The target is a carboxymuconolactone decarboxylase-like domain-containing protein from Bacillota.

Target sequence: MVDNCFGDYYTRQGLNYQERELMTFCYLAAQGGVEPQLEGHAEANIQNGNDYLFLIKVISQNLPLIGYPRSLNALRCATEAKAKVEEQ

Starting nanobody, numbered sequentially along the chain: QVQLQESGGGLVQAGGSLRLSCAASGRTFNTLFNGWFRQAPGKEREFVAAIISDGGSTYDADSVKGRFAISRDNAKNTVYLQMNSLKPEDTAVYYCAALQLDEESGKYTLTQYWGQGTQVTVSS

Co-folded model of the target and the binder:
């Protein structure tokens, strides 16, 4: 989006809702052991513009930081969230 | 839909090296991660190292960091674990793993595949 055509308001804002939800999802994936919260935030991401395949890419790029077990857990939660969203 | 075959295990003296191989056959194009795990007698299987299939980036468990290196040869569909400075504590059955994402009609399935395992024994 064009940030400077609307003045400083848009260029000085922090993270928007989508970016904050993505950051929260990534934090929970790295923490581990919080599957209900992780699935819920995956669901929120999918419903708000960070679709399932994008989350898969994000989790995959996090592998070097969090390792295989936590990445697998996050992938499972995102996949369950995708199935839930498709039921609606 | 993918079969994994480990090789390269054996008996080695402490301080020595081994290279494990994991040959993948079947439908490998949808693999997200490859990894190595190990299981010592009486213990749970534990993560050792992983590699993402399309970026080549890796992650090593703290217990092996600096001593083990995972790599992949895409042309051969083979994943390697180079194990250096081996210790008796590294004695275990080593398993390779592949995590695959399958898609059919908009439905996604994650499946983790395992090899048979290869024994690594490190004597003092």

All structures and binding effects described here come from computation, not from measurement.

The first variant puts arginine in place of Ser57 in the binder's CDR2 and phenylalanine in place of Leu99 in CDR3, and is predicted to weaken binding. Arg57 gains a hydrogen bond to the backbone of target Gln61, and Phe99 meets target Leu72 as the leucine did. However, binder Phe33 loses touch with target Ser60 and Ser71, so the larger side chains may unsettle the packing nearby.

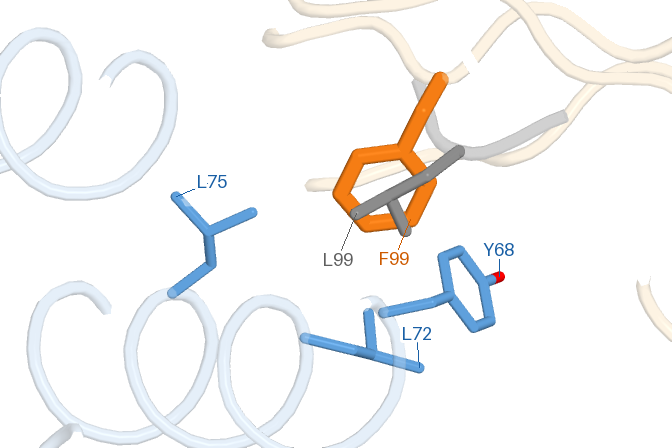
Phenylalanine in place of Leu99 beside target Tyr68, Leu72 and Leu75, with the old side chain gray, the new one orange and target residues blue. Here and below, any dashes link polar atoms that lie close in one sampled model; the discussion ignores those that don't recur across predictions.

With arginine in place of Tyr59 in CDR2, predicted affinity is higher. The tyrosine rested against target Pro64 and Gly67. Arginine keeps those contacts, reaches Leu63 and hydrogen-bonds to the backbone of Pro64 and Leu65. Its long, flexible chain probably brings hydrogen-bond donors to carbonyl oxygens that the rigid ring could not serve. This variant becomes the parent sequence.

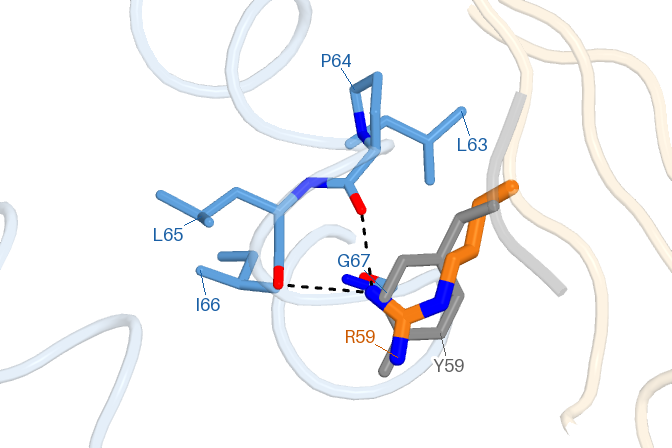
Arginine in place of Tyr59, with target residues Leu63 through Gly67.

Next come alanine in place of Leu32 in CDR1, proline in place of Thr58 and tryptophan in place of Tyr108 in CDR3. The predicted effect is strongly negative, and no reliable complex emerges. In the parent sequence, Leu32 covers target Ile56 and Leu75, Tyr108 lies against Tyr52, Leu53 and Lys82, and Thr58 only grazes Pro64. Lost hydrophobic surface, a constrained backbone or an oversized ring could each be responsible.

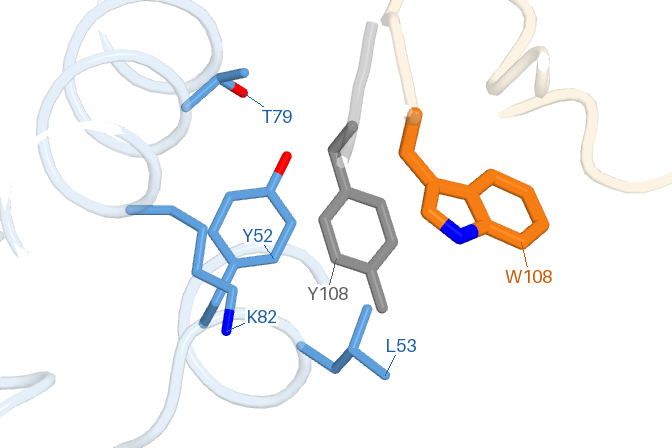
Tryptophan in place of Tyr108, overlaid on the parent's pose near target Tyr52, Leu53 and Lys82.

Tyrosine in place of Ile51, asparagine in place of Tyr108 and isoleucine in place of Gln112 together give much lower predicted affinity. The binding geometry is uncertain, so only the old contacts offer clues. Ile51 hardly meets target Leu63, but the other edits remove the ring at 108 and the amide with which Gln112 hydrogen-bonds to target Tyr68.

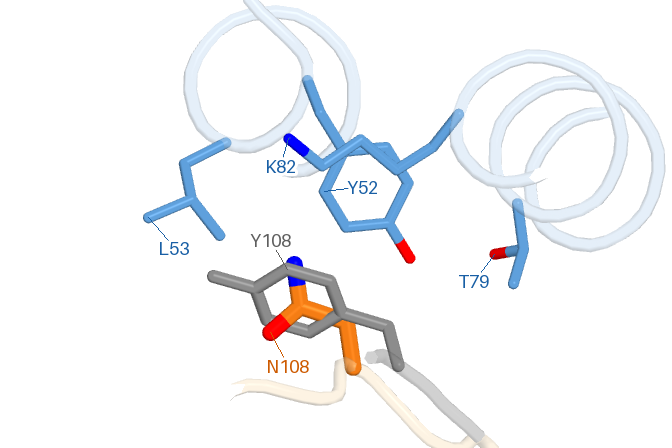
Asparagine in place of Tyr108, superimposed on the parent's pose with target Tyr52, Leu53 and Lys82.

A variant with arginine in place of Phe33 and aspartate in place of Tyr108 is predicted to weaken binding greatly and has no dependable pose. Phe33 in CDR1 normally nestles among target Ser60, Leu63, Tyr68, Ser71 and Leu75. Burying a charge in this largely nonpolar site is likely to be costly, although its effect cannot be separated from that of the aspartate.

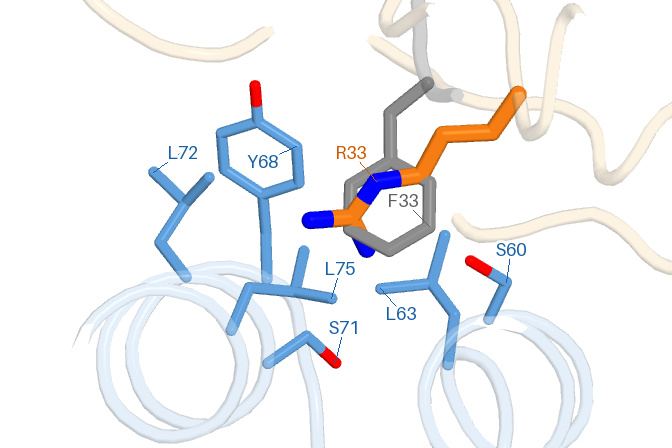
Arginine in place of Phe33 among target Ser60, Leu63, Tyr68, Ser71 and Leu75.

For phenylalanine in place of Ser57, tryptophan in place of Leu101 and leucine in place of Tyr108, the predicted effect is sharply negative. In the parent sequence, Ser57 touches target Pro64, and Leu101 brushes Tyr52 and Ile56. Large rings may not fit there, or leucine may be a poor stand-in for the flat face of Tyr108. With no trustworthy placement of the binder, the cause stays open.

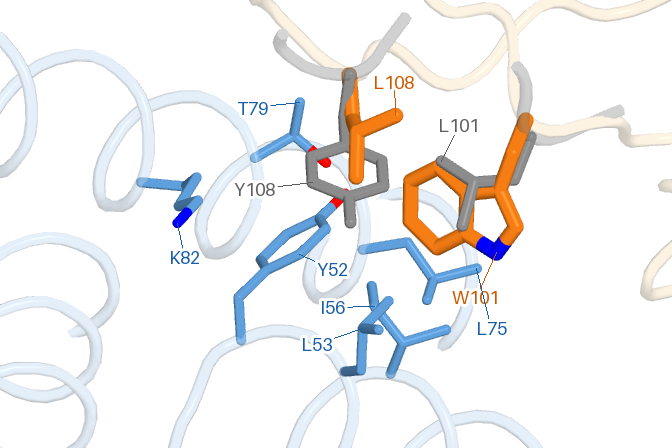
Tryptophan in place of Leu101 and leucine in place of Tyr108, laid onto the parent's pose near target Tyr52, Leu53, Ile56 and Lys82.

The next variant has valine in place of Ile52, isoleucine in place of Leu110 and glutamate in place of Gln112, and is predicted to strengthen binding. Val52 retains target Ser60 and Leu63 but releases Gln61, which now hydrogen-bonds to the backbone of binder Asp54. Ile110 sits against target Leu75 and Arg76, as the leucine did. Glu112 preserves the hydrogen bond to target Tyr68 and adds a salt bridge with Arg76. That charge pairing is a plausible contributor, but no edit is tested alone. All three enter the parent sequence.

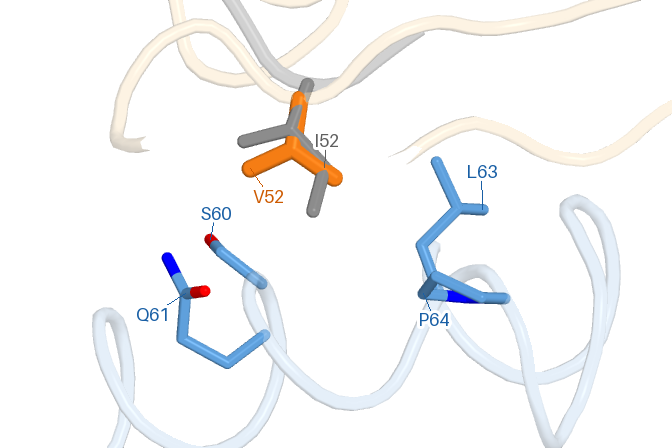
Valine in place of Ile52, with target Ser60, Gln61, Leu63 and Pro64.

Predicted affinity is lower with glutamate in place of Asp54 and aspartate in place of Tyr108. Position 54 keeps its backbone hydrogen bond to target Gln61. Asp108 still touches target Tyr52 and forms a salt bridge with Lys82, but loses Leu53. An exposed ion pair, competing with water, probably does not repay the loss of aromatic packing.

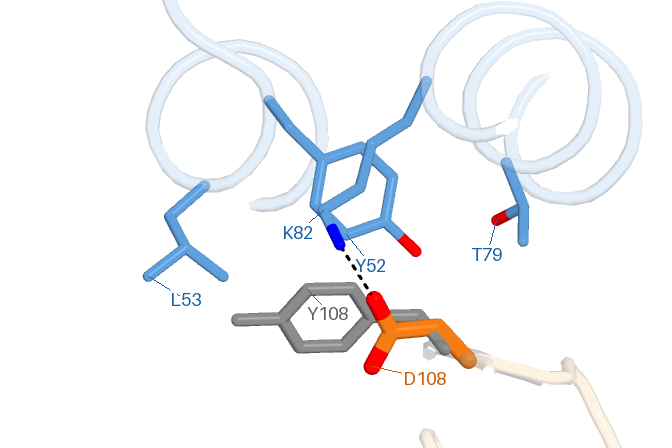
Aspartate in place of Tyr108 beside target Tyr52, Leu53 and Lys82.

Combining tyrosine in place of Asp54, tryptophan in place of Tyr108 and glycine in place of Glu112 lowers predicted affinity steeply and leaves the complex poorly defined. Glycine has no side chain to engage target Tyr68 or Arg76. The other edits add bulk beside target Gln61 and at the Tyr52 patch, so several causes are possible.

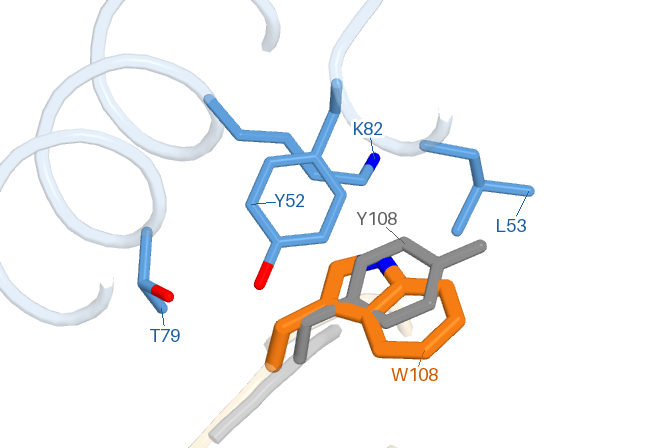
Tryptophan in place of Tyr108, with target Tyr52, Leu53, Thr79 and Lys82.

Phenylalanine in place of Leu32, tyrosine in place of Ile51 and methionine in place of Leu99 have a large negative predicted effect. Again the binder cannot be placed with confidence. The leucines had fitted against target Ile56, Leu75 and Leu72. Their replacements are also hydrophobic, so shape may be the difficulty, or the tyrosine may disturb the base of CDR2.

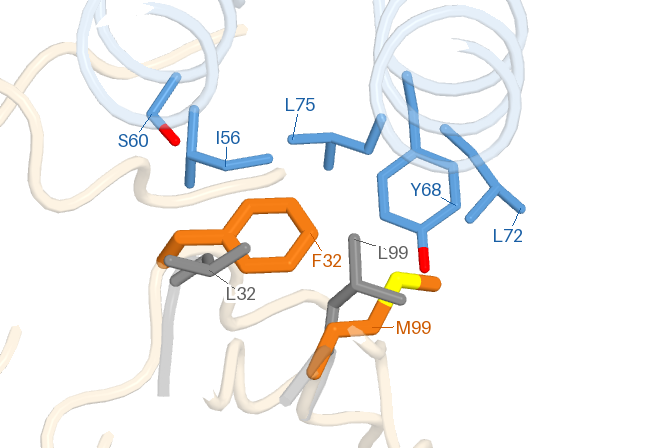
Methionine in place of Leu99 and phenylalanine in place of Leu32, overlaid on the parent's pose near target Ile56, Leu72 and Leu75.

Pairing tyrosine in place of Asp54 with phenylalanine in place of Leu99 is predicted to weaken binding. Position 54 loses its backbone hydrogen bond to target Gln61, and Phe99 shifts from Leu72 to Tyr68. Binder Phe33 comes away from target Ser60, Ser71 and Leu75. Phe33 has lost contacts in both variants containing Phe99, which suggests that a ring at 99 crowds it.

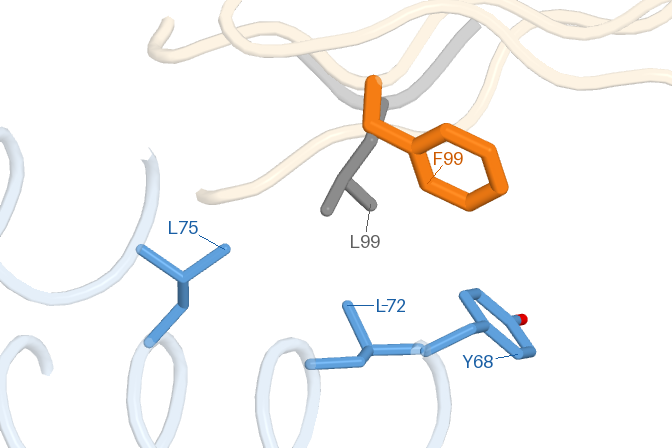
Phenylalanine in place of Leu99, with target Tyr68, Leu72 and Leu75.

With serine in place of Gly55, tyrosine in place of Arg59 and valine in place of Leu99, predicted affinity is about the same. Position 55 makes no lasting contact either way. Tyr59 gives up the hydrogen bonds to the backbone of target Pro64 and Leu65, while Val99 touches Tyr68 as well as Leu72. A loss and a gain may be cancelling. The parent sequence is kept.

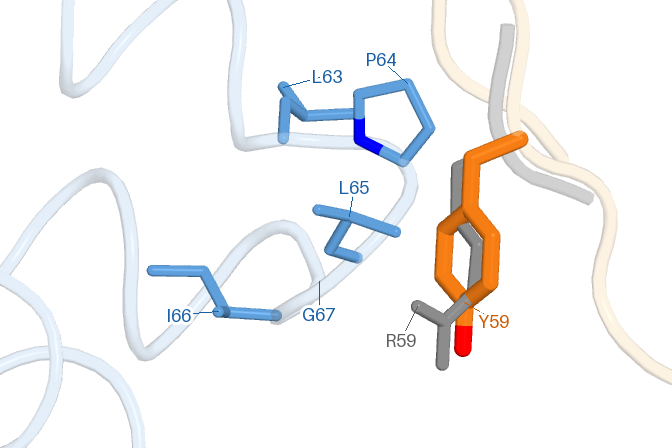
Tyrosine in place of Arg59, with target Leu63, Pro64, Leu65 and Gly67.

Tyrosine in place of Arg59, on its own, has a negative predicted effect. The ring lies against target Leu63, Pro64 and Gly67, but the backbone hydrogen bonds disappear, supporting the idea that they account for arginine's advantage. The result also implies that Ser55 or Val99 compensated in the previous variant, with valine the likelier candidate because it contacts the target.

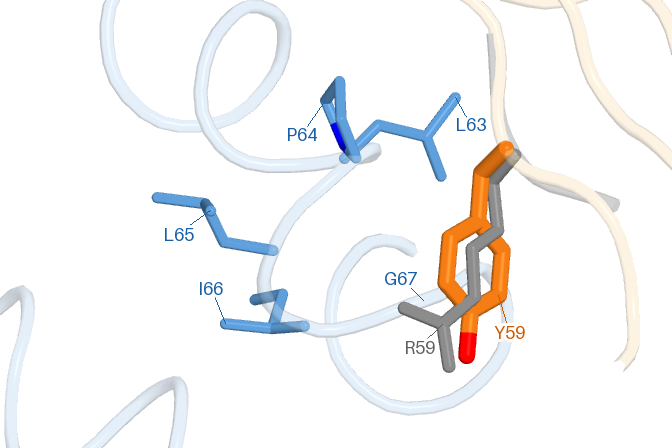
Tyrosine in place of Arg59 alongside target residues Leu63 through Gly67.

Histidine in place of Ser57 and valine in place of Leu99 are predicted to strengthen binding. His57 only skims target Gln61 and Pro64, where serine had rested on Pro64. Val99 again spans target Tyr68 and Leu72, and binder Ala50 regains an earlier contact with Leu63, although Phe33 leaves Ser60. The compact valine may let the surfaces settle together, but a contribution from histidine cannot be excluded. Both edits join the parent sequence.

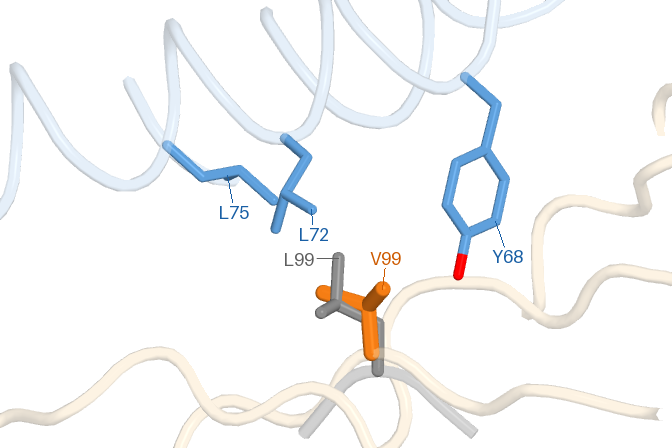
Valine in place of Leu99 beside target Tyr68, Leu72 and Leu75.

A variant carrying tyrosine in place of Arg59 and asparagine in place of Tyr108 has lower predicted affinity. Position 59 again loses its hydrogen bonds to the target backbone. Asn108 stays against target Tyr52 and hydrogen-bonds to Lys82, but no longer reaches Leu53. Since the edit at 59 is unfavorable by itself, the asparagine's share is unclear.

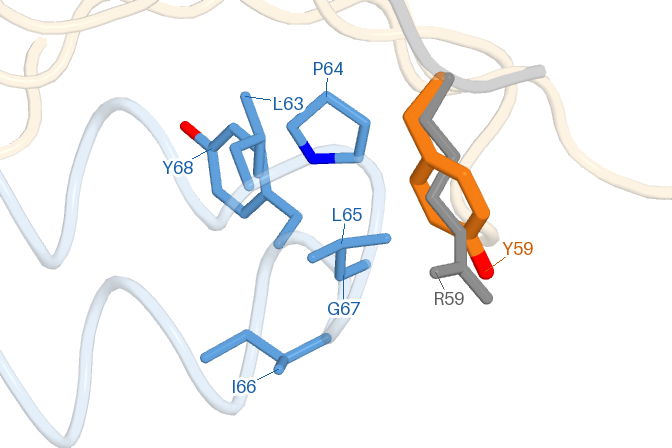
Tyrosine in place of Arg59, with target residues Leu63 through Tyr68.

Threonine in place of Ile110 in CDR3 is predicted to weaken binding. Isoleucine leans on target Leu75 and Arg76, whereas threonine keeps only Leu75, and a new contact between binder Leu101 and target Ile56 does not make up the difference. Both side chains branch at the beta carbon, so the loss probably reflects threonine's shorter reach and polar hydroxyl.

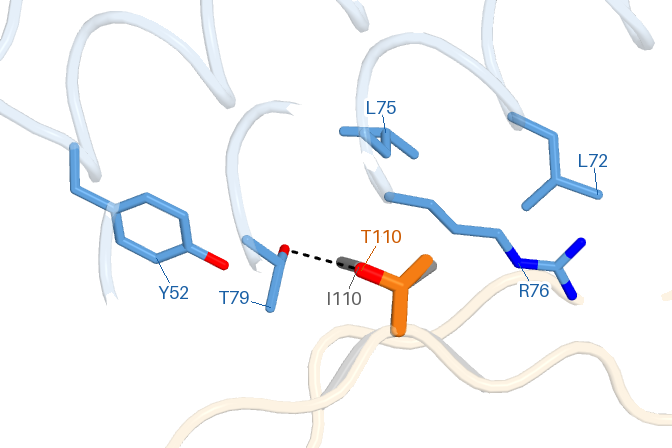
Threonine in place of Ile110 near target Leu72, Leu75 and Arg76.

The best design overall is the parent sequence carrying Val52, His57, Arg59, Val99, Ile110 and Glu112. Its predicted affinity is far higher than that of the starting nanobody, and its interface is modelled with confidence.

Final sequence: QVQLQESGGGLVQAGGSLRLSCAASGRTFNTLFNGWFRQAPGKEREFVAAIVSDGGHTRDADSVKGRFAISRDNAKNTVYLQMNSLKPEDTAVYYCAAVQLDEESGKYTITEYWGQGTQVTVSS

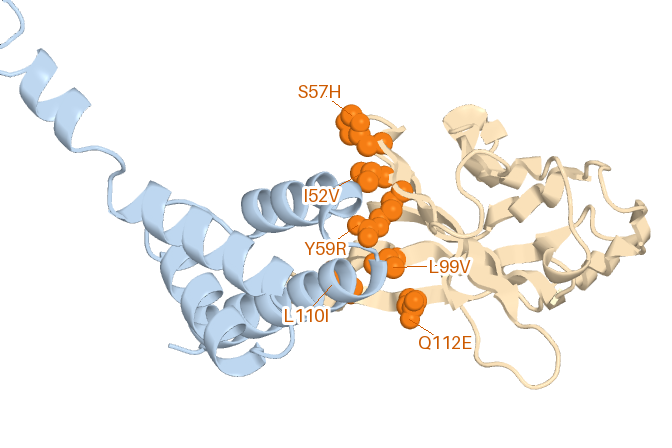
The whole final complex, with the target pale blue, the binder pale orange and side chains that differ from the start as orange spheres.

On this mostly helical target surface, the predictions favor close hydrophobic packing with polar groups at its edges. Binder Phe33 sits centrally against target Leu63, Tyr68, Ser71 and Leu75. It is supported by Leu32 on target Ile56 and Leu75, and by framework Phe37 and Phe47 on target Tyr68. Compact valines at binder positions 52 and 99 accompany predicted gains, though neither is tested alone. Position 110 favors a nonpolar side chain long enough to reach target Leu75 and Arg76. Tyrosine is the safest choice at 108, facing target Tyr52, Leu53 and Lys82, since every variant replacing it fares worse, always alongside other edits.

Among polar contacts, the clearest preference is for arginine at binder position 59, hydrogen-bonding to the backbone of target Pro64 and Leu65. Glutamate at 112 supplies a partner for target Tyr68, although its salt bridge to Arg76 is not evident in the final model. The predictions argue against a bulky ring at 99, a small polar residue at 110 and, more tentatively, a charge at 33 or trading the ring at 108 for a polar bond to target Lys82.